Shaping a minibinder against a MarR family regulator

The target is a DNA-binding transcriptional regulator of the MarR family from Alphaproteobacteria, and the binder is a 69-residue minibinder. Every structure and every conclusion about binding here comes from computation, not measurement.

Target sequence: MQPDDTMDMTRAVPERRKIELGLLENFVGMLLRAAYNEAFEDFARLLGSDTLKPGFFTVLTLVALNPGITQVEIGREARRDKSSVTKALRQMEDEGLIRRVRLEDDRRSYASYLTHEGAKLHRRMEIKAREHIAHLDAVIGVERKRVLVETLNDLIADLPPSAEESAGGTRAS

Starting binder: MMKELFPYSSDEELDRLYRAFKKYFDKEFGEGQSERKFYRELGKFMYDVSANYDVDEEGLVAMALEVLQ

The starting design lays its N-terminal loop against the target's strands, where binder residues Met1, Glu4, Leu5 and Pro7 meet a patch formed by target Arg99, Val101 and Tyr113. The binder's second helix runs past target Glu73 and Pro67 to the helix bearing Ala119, His122 and Arg123. Further along, binder Val55 and Leu60 meet target His116. Each candidate is made from the current lead, initially this design, and compared with it.

Q: Binder Glu66, in the third helix, has no lasting contact with the target. Is the binder weaker or stronger with lysine in its place?

A: Neither: predicted binding is about the same. Lysine makes no lasting contact either, which probably explains why the charge reversal is tolerated. The starting design remains the lead.

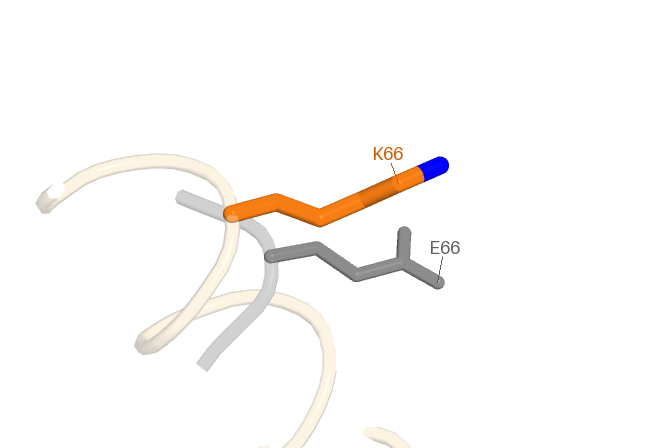
Lysine in place of binder Glu66, with no target residue near enough to draw; close-ups show old side chains in gray, new ones in orange and target residues in blue. The close-ups each come from a single predicted structure, whose polar contacts are dashed; the description keeps to bonds found in a majority of the models.

Q: Suppose arginine goes in place of binder Glu28, a first-helix residue that also sits clear of the target. What happens to binding?

A: Predicted binding increases greatly, and this candidate becomes the current lead. Arg28 itself stays clear of the target. Elsewhere, binder Ser50 and Glu57 settle against target His116, and Glu57 forms a salt bridge with target Arg99. Binder Glu4 loses its backbone hydrogen bond to Arg99, and binder Arg40 leaves target Pro67. The effect seems indirect, perhaps through the binder's fold or overall charge, but the contacts do not reveal how.

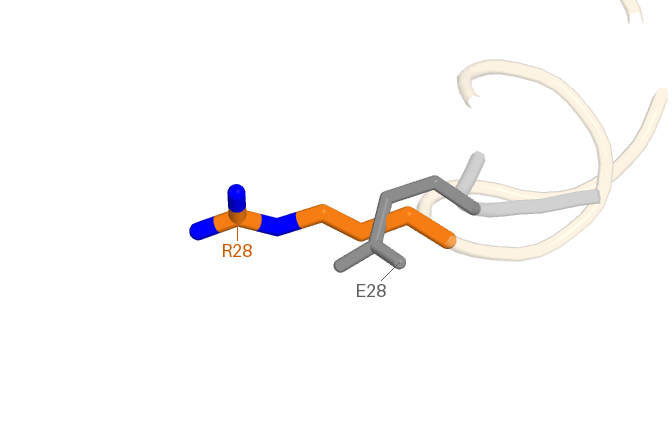
Arginine in place of binder Glu28, with no target residue close enough to appear.

Q: In the second helix, binder Tyr47 lies against target Ala64, Leu114, Ala119 and His122 and hydrogen-bonds to that histidine, while binder Ala51 touches target Arg123. Would arginine in place of Tyr47, together with glutamate in place of Ala51, leave binding unaffected?

A: No, predicted binding drops sharply, and the pair is discarded. The modelling finds no reliable placement for the binder. Trading an aromatic ring for a charge in a largely nonpolar pocket could be costly, and glutamate may crowd the space alanine occupied, but the two effects cannot be separated.

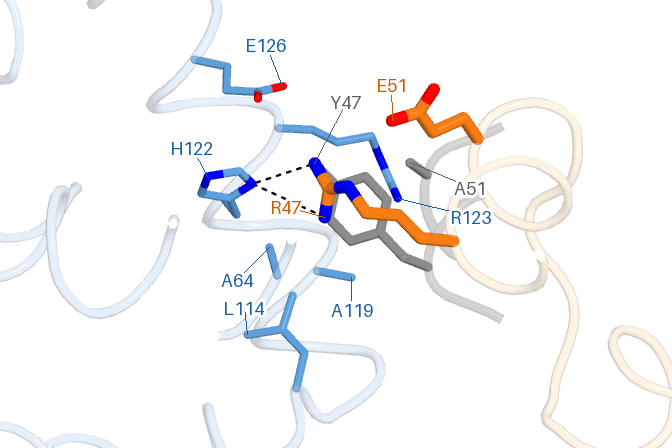
Arginine and glutamate in place of binder Tyr47 and Ala51, with target Ala64, Leu114, Ala119, His122, Arg123 and Glu126.

Q: Binder Ser50, in the second helix, rests against target His116 and hydrogen-bonds to it. Does aspartate in its place favour binding or disfavour it?

A: The prediction disfavours it, so serine stays. Aspartate keeps the hydrogen bond but loses the close fit. Binder Tyr47 parts from target Ala64 and loses its packing with His122, and binder Val55 loses its backbone hydrogen bond to His116. New hydrogen bonds from binder Arg36 and Arg40 to target Gly68 and Asn66 do not make up the difference. The larger, charged group may be nudging the helix out of position.

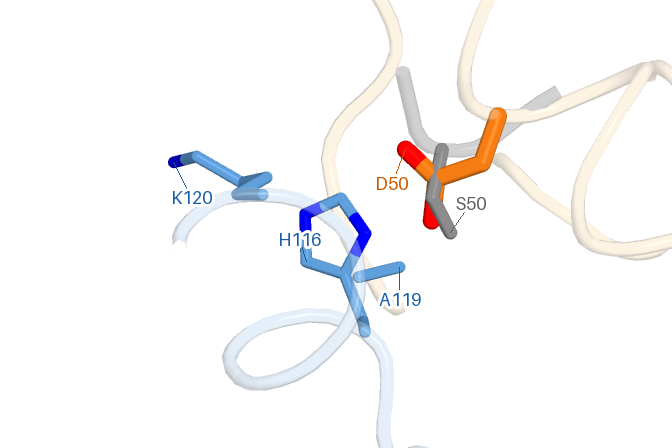
Aspartate in place of binder Ser50, beside target His116, Ala119 and Lys120.

Q: Binder Lys44, also in the second helix, leans on Pro67 in a target loop. Is the binder weaker or stronger with tryptophan there?

A: Much weaker, by prediction, and the lead keeps its lysine. No trustworthy arrangement of the complex emerges. Aromatic rings often pair well with proline, but a rigid indole may not fit where a slender, flexible lysine does.

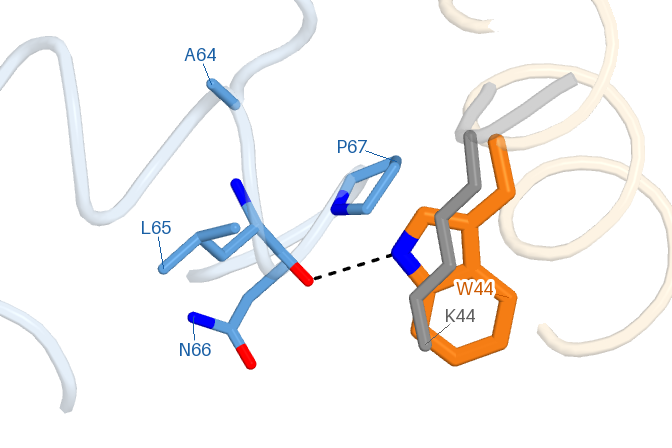
Tryptophan in place of binder Lys44, near target Ala64, Leu65, Asn66 and Pro67.

Q: Binder Glu4, in the N-terminal loop, touches target Val101. What happens to binding with glutamine in its place?

A: Computed binding decreases steeply, so glutamate is retained. Gln4 still touches Val101 and adds a backbone hydrogen bond to target Arg99. Binder Arg40 regains target Pro67 and binder Tyr47 reaches target Arg123, but binder Leu5 loses its backbone bond to Arg99 and Ser50 lets go of target His116. Since glutamine is about the size of glutamate, the missing negative charge near Arg99 is a plausible cause.

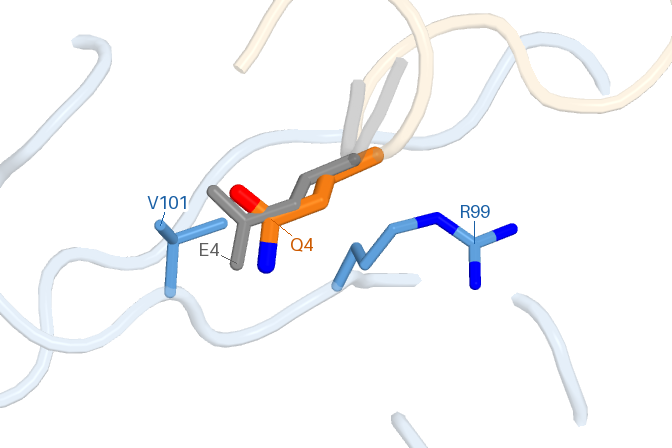
Glutamine in place of binder Glu4, with target Arg99 and Val101.

Q: Next door, binder Leu5 sits against target Tyr113 and makes a backbone hydrogen bond to target Arg99. Is it true that proline in place of Leu5 would leave binding unaffected?

A: No, binding is expected to fall a long way, and leucine stays. The binder's position on the target becomes uncertain. Proline lacks leucine's nonpolar reach toward Tyr113. It also restricts the backbone and has no amide hydrogen to donate, which may add to the cost.

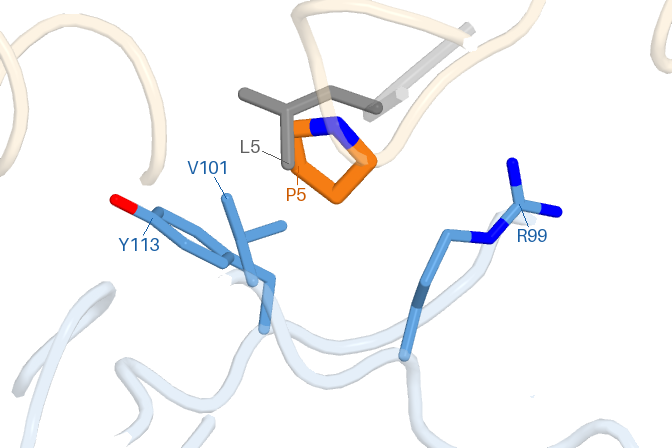
Proline in place of binder Leu5, with target Arg99, Val101 and Tyr113.

Q: Binder Pro7 rests on target Arg99, and binder Asp56, in the loop before the third helix, only grazes target His116. Does glutamine in place of Pro7, with threonine in place of Asp56, favour binding or disfavour it?

A: The pair favours predicted binding, and both substitutions join Arg28 in the current lead. Gln7 still lies against Arg99, and Thr56 still only brushes His116. Binder Glu4 recovers its backbone hydrogen bond to Arg99, while binder Glu57 gives up its salt bridge there. A more flexible loop might settle better on the strand, though neither substitution can be credited alone.

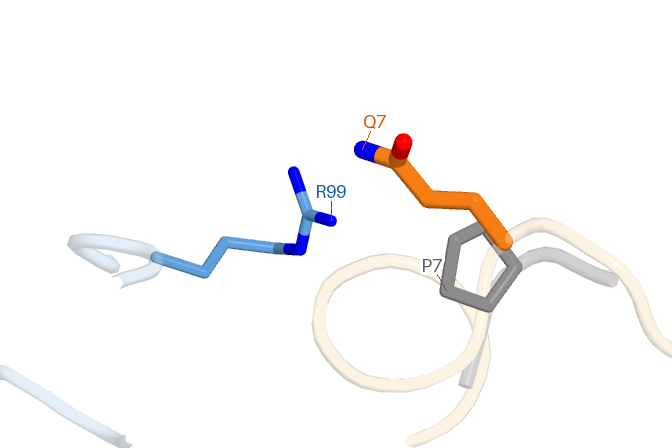
Glutamine in place of binder Pro7, next to target Arg99.

Q: Binder Glu4 now has both its contact with target Val101 and its backbone bond to target Arg99. Is the binder weaker or stronger with lysine in place of Glu4?

A: It is predicted to be far weaker, and the lead is unchanged. Lys4 keeps the backbone bond but loses Val101, while binder Arg40 picks up target Pro67. Both removing and reversing this charge fare badly, which suggests that an acid suits the neighbourhood of the positively charged Arg99, even without a salt bridge.

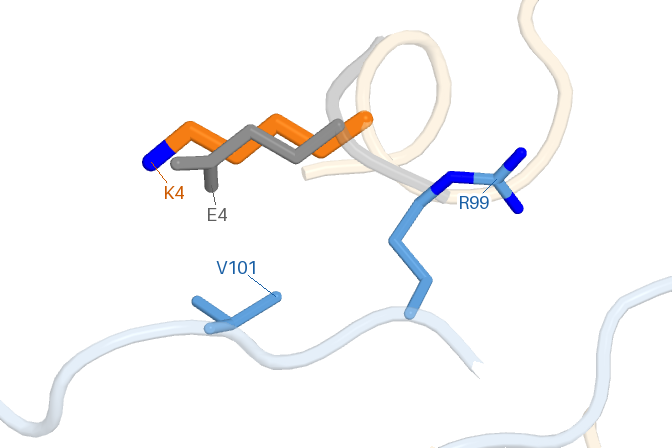
Lysine in place of binder Glu4, with target Arg99 and Val101.

Q: Suppose glutamine goes in place of binder Ala51, whose methyl group touches target Arg123. What happens to binding?

A: Modelled binding decreases greatly, so the substitution is dropped. No dependable binding position is found. A long polar side chain may have too little room against the target helix, which would also fit the earlier candidate carrying glutamate here.

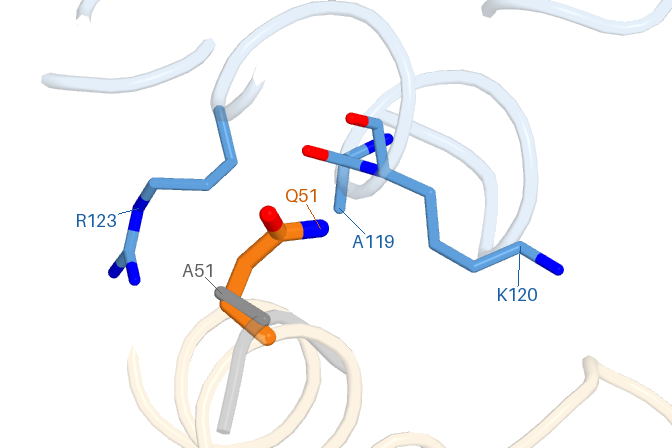
Glutamine in place of binder Ala51, laid onto the earlier design's pose, with target Ala119, Lys120 and Arg123.

Q: Binder Tyr47 occupies the pocket of target Ala64, Leu114, Ala119 and His122, and binder Asn52 hydrogen-bonds to target Arg123. Would tryptophan in place of Tyr47, with glutamate in place of Asn52, leave binding unaffected?

A: No, predicted binding drops heavily, and neither is kept. The complex cannot be modelled with confidence. Tryptophan is bulkier and lacks tyrosine's hydroxyl, so it may fit poorly beside His122. Glutamate could in principle pair with Arg123, but its own effect is unknown because the two substitutions come together.

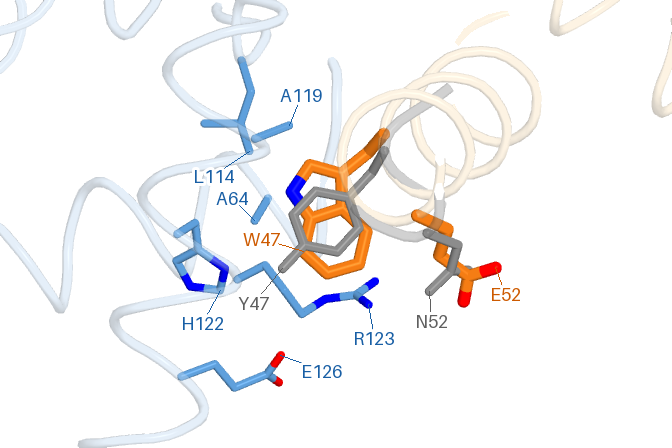
Tryptophan and glutamate in place of binder Tyr47 and Asn52, with target Ala64, Leu114, Ala119, His122, Arg123 and Glu126.

Q: In the current lead, binder Leu5 still lies against target Tyr113. Does alanine in its place favour binding or disfavour it?

A: The prediction strongly disfavours it, and Leu5 remains. The binder has no convincing placement. Alanine preserves an ordinary backbone, so this result points to leucine's side chain: a methyl group is probably too short to cover the tyrosine ring.

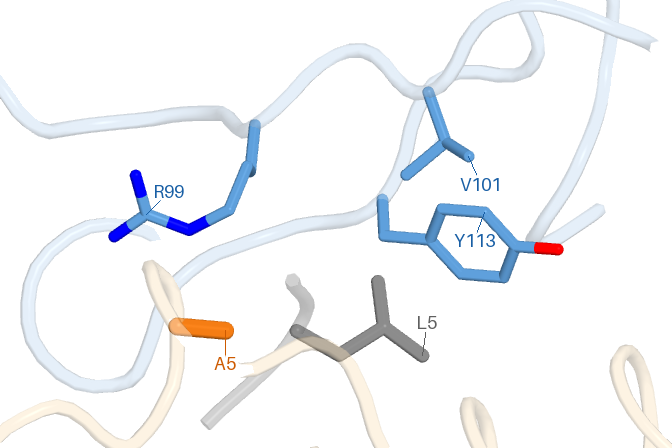
Alanine in place of binder Leu5, overlaid on the earlier design's pose, with target Arg99, Val101 and Tyr113.

Q: Is the binder weaker or stronger with arginine in place of Leu5, facing that same target Tyr113?

A: Much weaker in the prediction, so leucine is kept. Again the binder's position is unresolved. Arginine has length, but brings positive charge near target Arg99 and Arg102. Taken with proline and alanine, it suggests a need for both bulk and nonpolar character.

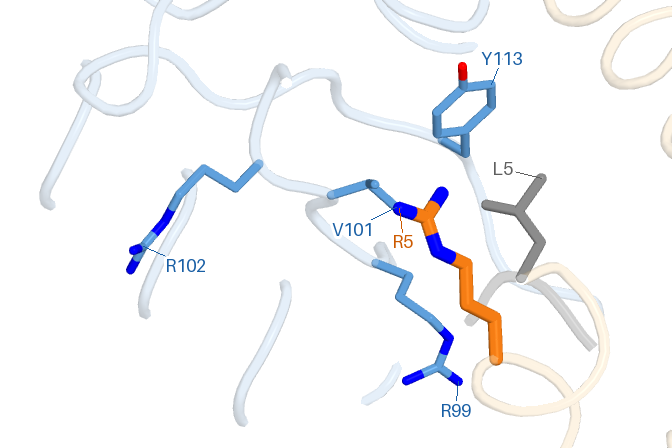
Arginine in place of binder Leu5, set on the earlier design's pose, with target Arg99, Val101, Arg102 and Tyr113.

Q: What happens to binding with valine in place of binder Ala51, which touches target Arg123?

A: Predicted binding increases, and Val51 is carried into the current lead. Valine keeps the contact with Arg123 and also reaches target Ala119. Its compact nonpolar branch seems to fill a small gap without the length or polarity of glutamine.

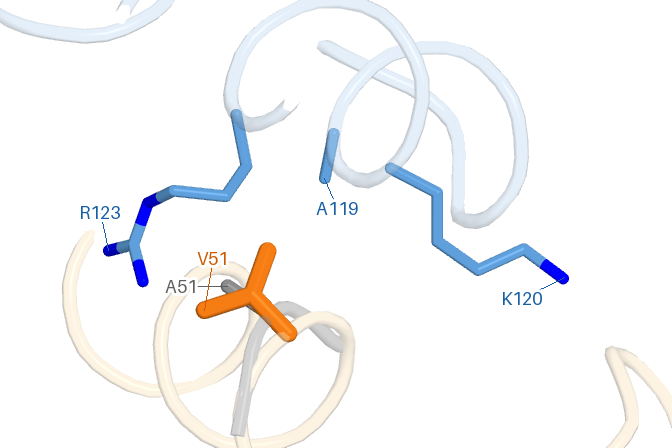
Valine in place of binder Ala51, beside target Ala119, Lys120 and Arg123.

Q: Binder Ser50 nestles against target His116 and hydrogen-bonds to it. Is it true that leucine in its place would leave binding unaffected?

A: No, computed binding falls sharply, and serine stays. Leucine touches target His116 and Ala119, and binder Val51 gains a backbone hydrogen bond to target Arg123, but the bond from position 50 is gone. Binder Tyr39 leaves target Tyr113, and binder Tyr47 loses its packing with target Ala64 and His122. Aspartate disturbs Tyr47 in the same way, suggesting that larger residues here unseat the helix.

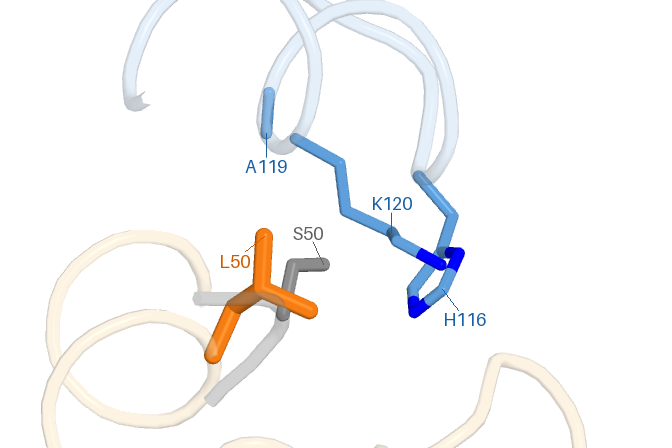
Leucine in place of binder Ser50, with target His116, Ala119 and Lys120.

Q: Binder Val51 touches target Ala119 and Arg123. Does serine in its place favour binding or disfavour it?

A: It disfavours predicted binding, so valine is retained. Serine reaches Arg123 but not Ala119, and neighbouring binder Ser50 no longer fits closely against target His116. Being small is apparently not enough, as the site seems to reward nonpolar filling.

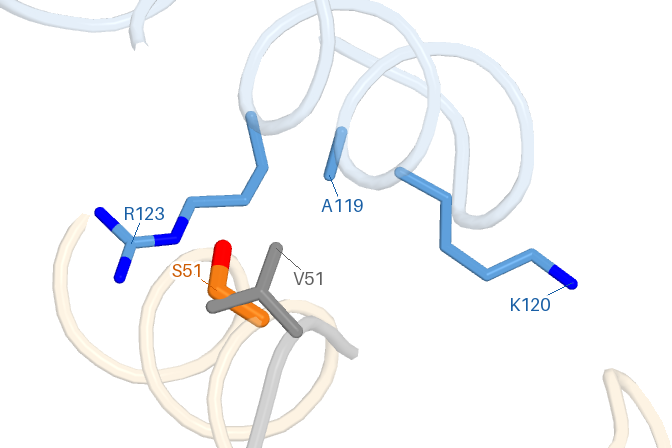
Serine in place of binder Val51, with target Ala119, Lys120 and Arg123.

The best design overall carries Gln7, Arg28, Val51 and Thr56. It is predicted to bind far better than the starting design, and its interface is modelled with confidence.

Final binder: MMKELFQYSSDEELDRLYRAFKKYFDKRFGEGQSERKFYRELGKFMYDVSVNYDVTEEGLVAMALEVLQ

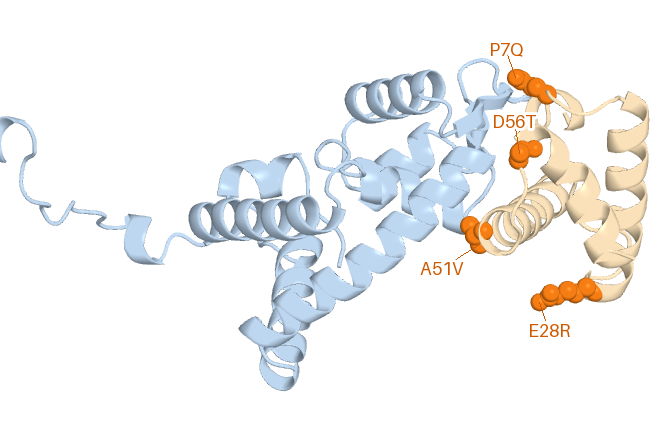
The whole final complex, with the target pale blue, the binder pale orange and side chains that differ from the start as orange spheres.

On the target's strands, the predictions favour an acidic residue at binder position 4, near Arg99 and Val101, and leucine's nonpolar bulk at position 5, against Tyr113. Binder Gln7 hydrogen-bonds to target Arg99 in the final model, though its benefit is seen only together with Thr56. Binder Met1 and Tyr39 add cover to this patch, and binder Arg36 forms a salt bridge with target Glu73, but these positions are untested.

Along the binder's second helix, the predictions favour a close fit: slender lysine at 44 against target Pro67, small hydrogen-bonding serine at 50 against target His116, and compact nonpolar valine at 51 against target Ala119 and Arg123. Tyrosine at 47 fills the pocket by target Leu114 and His122 and looks worth keeping, although it is only ever replaced alongside another substitution. Away from the interface, they favour arginine over glutamate at 28, for reasons that remain unclear.

The changes they weigh against are losing the negative charge at 4, putting a small or charged residue or proline at 5, a bulky ring at 44, larger side chains at 50, and polar ones at 51.